Minibinder variants against a putative transcriptional regulator from Actinomycetes

The target, a putative transcriptional regulator from Actinomycetes, has this sequence: MPRRSRGGLEREIHAVLAAGDGPMTAGQVRDALGGDLAYTTVLTVLSRLFDKGEIAREQAGRGYAYSAPYDAAALTARRMTLLLDDRDADRAAVLTRFVDGLGPGDEQLLRGLLDR

The starting design is an 84-residue minibinder: GLTREERRERVARIAENVLNHAREMAEYAAEDGDIALAKRLLSIYKFARTRFGKRAHVLTPAEREKFSAMGAELKRRAREVIAQ

The site centers on the target helix that carries R11, E12, V16, A18 and A19. Target M24, A32, L33 and L37 extend its nonpolar surface, with R4 at one edge and D21 at the other. The binder covers this area with its first two helices. All structures here are modeled, and each verdict on binding is a prediction drawn from the computed interface, with nothing measured.

The starting sequence serves as the first working design, and the S43Q mutant ranks far worse against it. Binder S43, on helix 2, hydrogen bonds to the backbone of target A32 and G34 and rests against L33. With glutamine, the binder has no reliable placement, probably because the longer side chain cannot fit so close to the target's backbone.

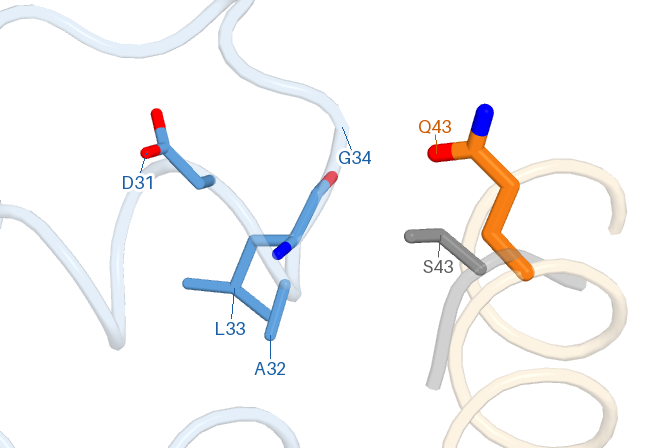
S43Q is shown beside target A32, L33 and G34, with the old side chain gray, the new one orange and target residues blue. Each close-up shows one of several predicted models, with close polar atoms joined by dashes; the text goes by what most predictions agree on, which may be fewer bonds.

T3D with R40N also ranks far worse. Binder T3 lies in a loop with no lasting target contact, whereas R40, on helix 2, forms a salt bridge with target E12 and lies against target L37. The model settles on no clear complex. Losing the arginine is the likelier cause, though this pair cannot separate the two replacements.

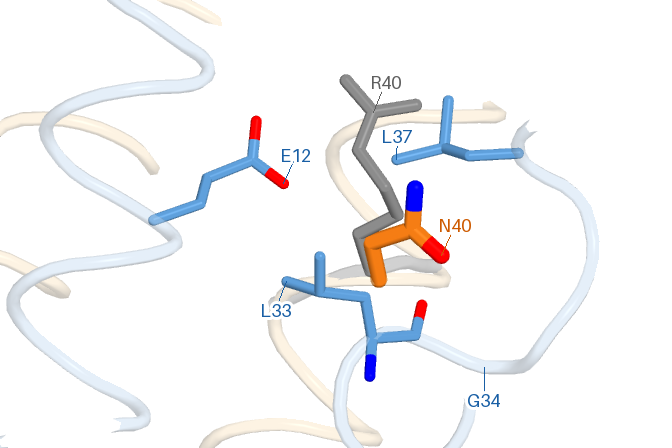
R40N is overlaid on the working design's pose, near target E12, L33 and L37.

The F47W mutant ranks far worse. Binder F47 reaches from helix 2 into a patch formed by target V16, A19, G20, M24 and A32. Tryptophan keeps the aromatic character, yet the binding mode becomes uncertain, which suggests that the patch has no room for a double ring.

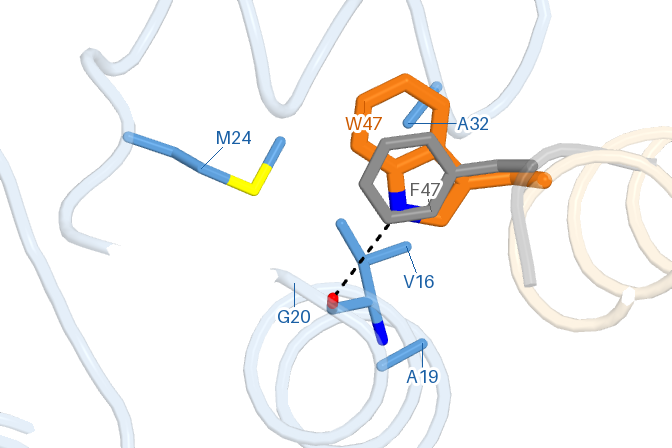
F47W is shown among target V16, A19, G20, M24 and A32.

Combining F47Y and K54R gives a mutant that ranks worse. The tyrosine touches the same target residues as phenylalanine, and the arginine, also on helix 2, keeps the lysine's salt bridge to target D21. Elsewhere, binder E31 loses its salt bridge to target R4. Placing a hydroxyl in a nonpolar patch may be costly, but neither replacement is tested alone.

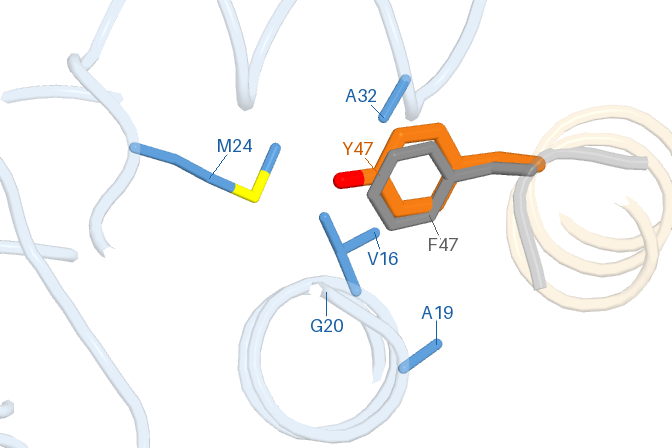
F47Y is shown with target V16, A19, G20, M24 and A32.

E24W ranks worse than the working design. On binder helix 1, E24 forms a salt bridge with target R11. Tryptophan still lies against that arginine, but the ring contact apparently does not make up for the lost charge pair.

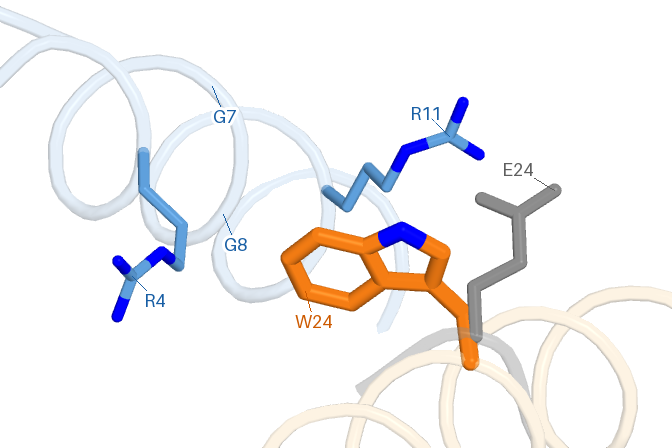
E24W appears beside target R4, G7, G8 and R11.

On its own, R40N ranks far worse. Asparagine is short and neutral, so it cannot reproduce the salt bridge to target E12 and probably falls short of target L37. Again no dependable complex emerges, showing that this replacement does the damage even without T3D.

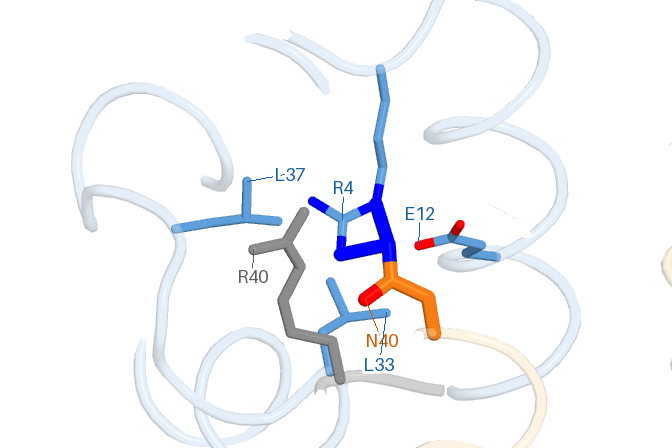
R40N is shown with target R4, E12, L33 and L37.

A mutant carrying H21L and F47R ranks far worse. Binder H21, on helix 1, originally leans on target R11, while F47 covers the nonpolar patch. The mutant cannot be placed with confidence. Burying a charge beside target V16 and M24 is a plausible cause, although the leucine may contribute.

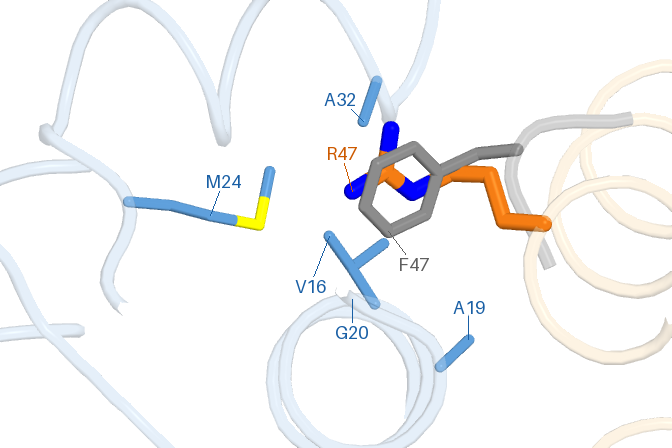
F47R is drawn among target V16, A19, G20, M24 and A32.

With A48L, the design ranks far worse. Binder A48, on helix 2, only grazes target A19, and the leucine version finds no convincing fit. Such light contact need not mean spare room: a larger side chain may push the target away or disturb the packing of the binder's own helices.

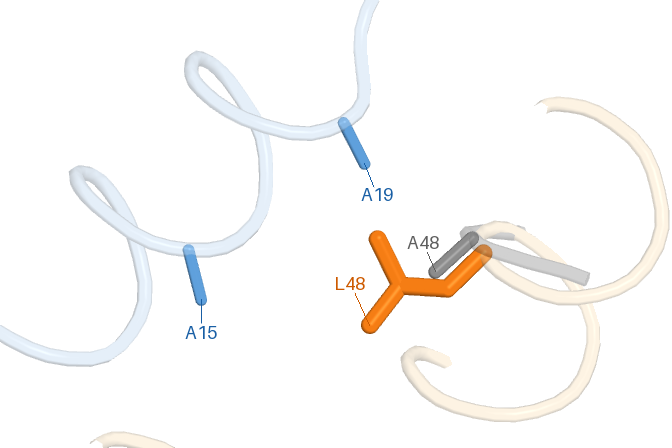
A48L is laid onto the working design's pose beside target A15 and A19.

L2F together with F47L ranks far worse. Binder L2 is a loop residue with no persistent target contact, so suspicion falls on position 47, though the effects are not separated. Leucine is nonpolar but lacks the broad, flat face of phenylalanine, which could explain why the model finds no trustworthy arrangement.

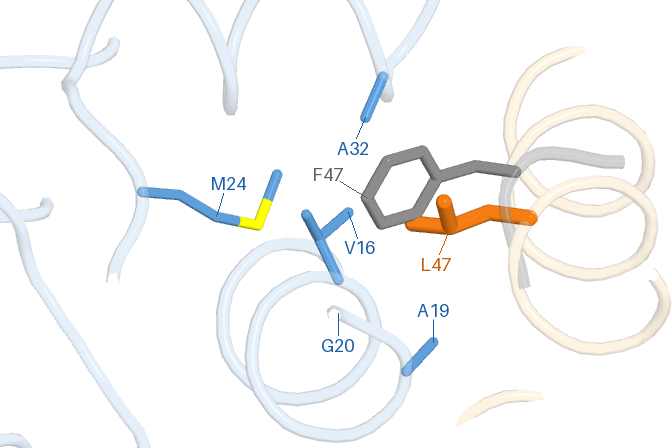
F47L is shown against target V16, A19, G20, M24 and A32.

I14R leaves the ranking about the same. Binder I14, on helix 1, brushes target A18 and A19, and the arginine instead hydrogen bonds to the backbone of A19. The cost of ordering a flexible, charged side chain may offset that bond. The replacement is not kept.

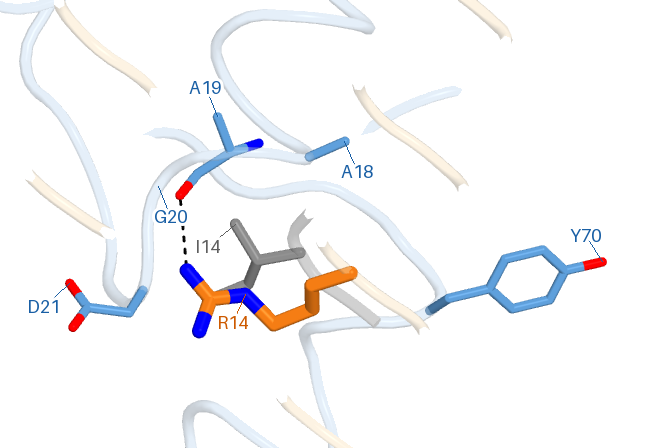
I14R appears with target A18, A19, G20, D21 and Y70.

The pairing of G1D and R40W ranks far worse. G1, at the binder's tip, makes no regular contact with the target. Tryptophan at position 40 offers bulk but no positive charge for target E12, and the complex becomes poorly defined. This agrees with R40N, though a role for G1D is not excluded.

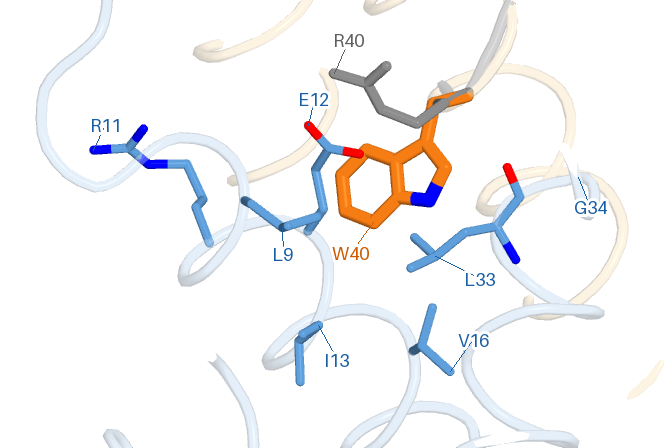
R40W is superimposed on the working design's pose, near target R11, E12, V16 and L33.

Y28E with R51Q ranks better. On binder helix 1, Y28 rests against target R4, whereas the glutamate lies against target R6 and forms a salt bridge with R11. On helix 2, R51 only skims target A19, G20 and D21, whereas the glutamine packs against A19 and hydrogen bonds to the backbone of D21. The salt bridge from binder E31 to target R4 is lost. An acid plausibly suits this arginine-rich edge, and a shorter amide may fit the target loop more closely, but the gain cannot be assigned to either alone. Both enter the working design.

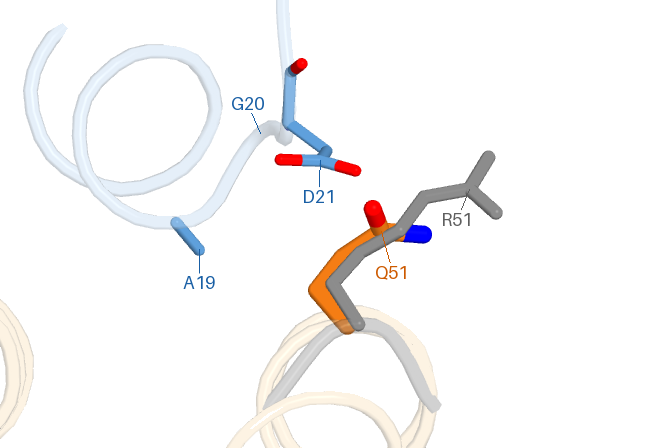
R51Q is shown beside target A19, G20 and D21.

Added to that design, Y45L ranks better. Neither tyrosine nor leucine at this helix 2 position holds a steady contact with the target, so the contacts do not explain the gain. An effect on the binder's own fold is possible. The replacement is carried forward.

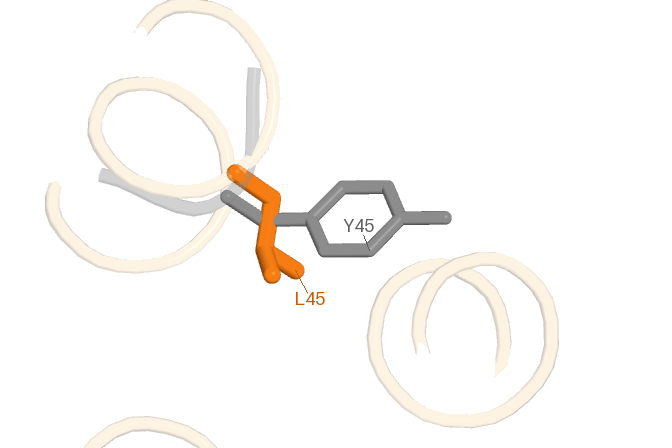
Y45L is shown with no target residue near enough to draw.

The mutant with L37Y and R40V ranks far worse. In the working design, binder L37 and R40 both press on target E12 from helix 2, and R40 adds its salt bridge and contacts with target L33 and L37. The mutant has no well-defined position on the target. Valine lacks both the charge and the reach of arginine, a likely cause, though the tyrosine's share is unknown.

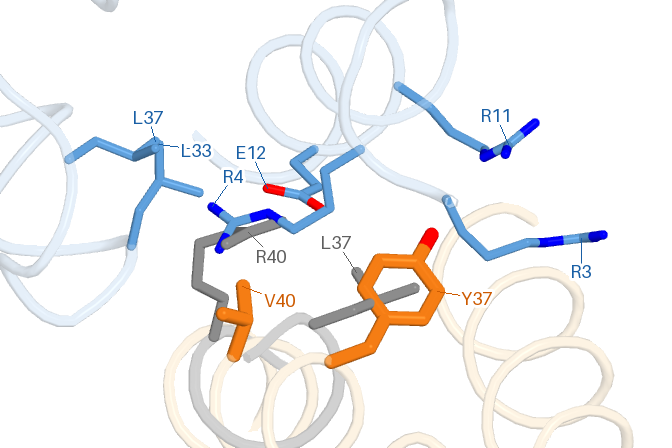
R40V and L37Y are drawn with target R4, R11, E12, L33 and L37.

N17I combined with M25R ranks far worse. Both sit on binder helix 1, where N17 lightly touches target A18 and M25 lies against target E12. No credible complex is predicted. An arginine at position 25 might be crowded, or repelled by nearby target R11, but either replacement could be responsible.

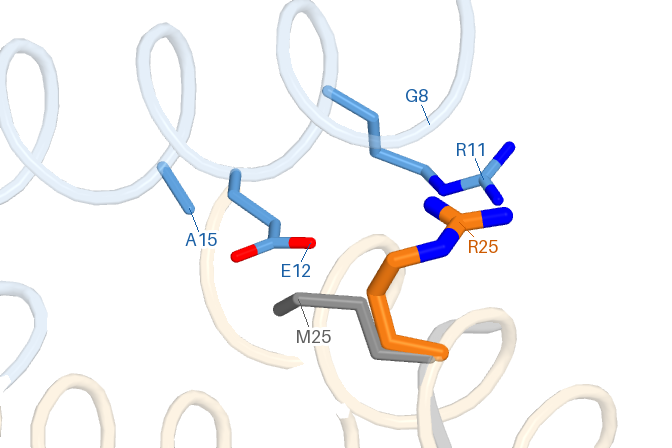
M25R is overlaid on the working design's pose beside target G8, R11, E12 and A15.

The ranking is essentially unchanged by E9R. This position on binder helix 1 has no stable target contact with either side chain, which probably explains why reversing its charge matters so little. The working design keeps E9.

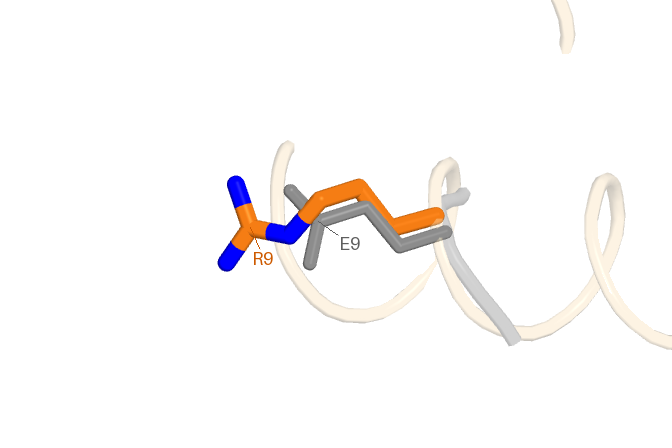
E9R is shown without target residues, as none lies close enough.

The H21S mutant ranks better. In the working design, binder H21 packs against target R11, H14 and A15, while serine makes only glancing contact with R11 and A15. Binder E24 also loses its packing against target R11, as does binder I44 against target V16. These losses do not account for the gain, although a small side chain might relieve crowding between the helices. H21S joins the working design.

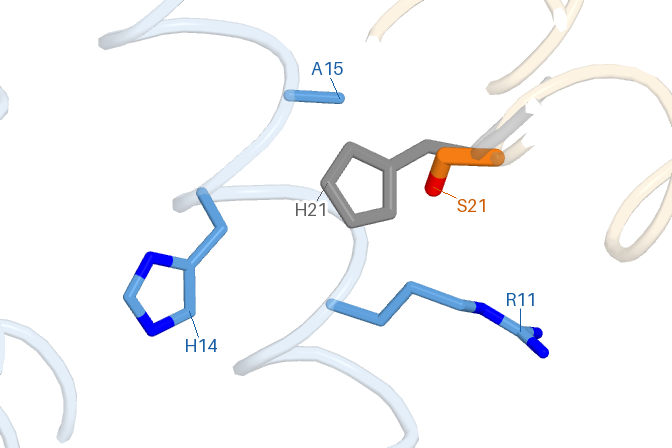
H21S appears beside target R11, H14 and A15.

F47D with F52K ranks far worse. Binder F47 fills the nonpolar patch, and F52, further along helix 2, rests on target A19. With both rings replaced by charges, the binder's placement is unresolved, presumably because charged groups lose water here without gaining a suitable partner. Neither replacement is kept.

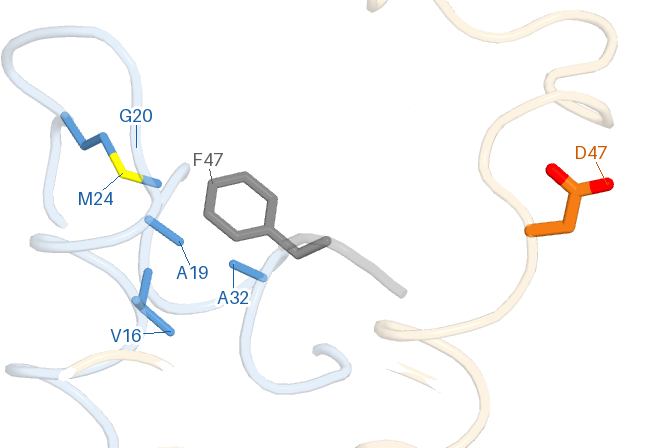
F47D is laid onto the working design's pose among target V16, A19, G20, M24 and A32.

The best design overall carries H21S, Y28E, Y45L and R51Q, ranks far better than the start, and has a confidently predicted interface. Its sequence is: GLTREERRERVARIAENVLNSAREMAEEAAEDGDIALAKRLLSILKFARTQFGKRAHVLTPAEREKFSAMGAELKRRAREVIAQ

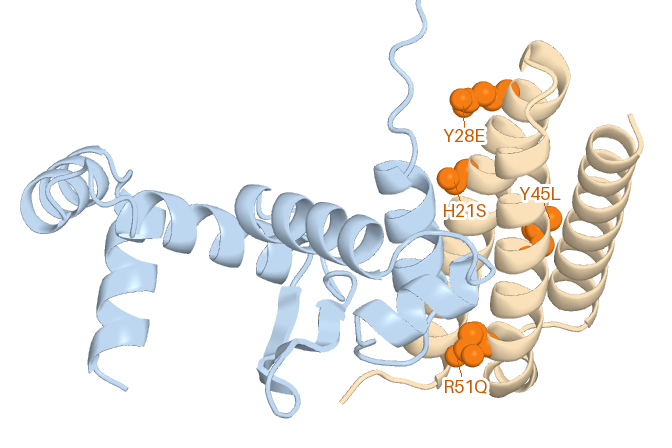
The whole final complex is shown with the target pale blue, the binder pale orange and the side chains that differ from the start as orange spheres.

For this target, the predictions favor a binder anchored by helix 2. Position 47 wants phenylalanine against target V16, A19, G20, M24 and A32. Every mutant that changes it ranks worse or far worse, although only tryptophan is tested alone. Position 40 wants arginine, which pairs with target E12 while reaching target L33 and L37, and position 43 wants a small hydrogen-bonding side chain, serine, against the backbone of target A32 and G34. Around these, binder I14, V18, M25, L37, I44 and F52 supply nonpolar packing in the final model.

At the edges, the predictions favor acids facing the target's arginines: binder E28 pairs with target R11, E31 with target R6, and D32 with target R4 and R6. At the opposite end, binder Q51 and R55 hydrogen bond to the backbone of target D21 and A19, respectively, though the support for E28 and Q51 comes only from their joint test. Serine at binder position 21 and leucine at 45 are also preferred, for reasons the contacts leave open. The changes predicted to be best avoided are extra bulk at binder positions 43, 47 and 48, loss of the arginine at 40, tryptophan in place of the acid at 24 and, on the evidence of paired replacements, charges in the nonpolar center of the interface.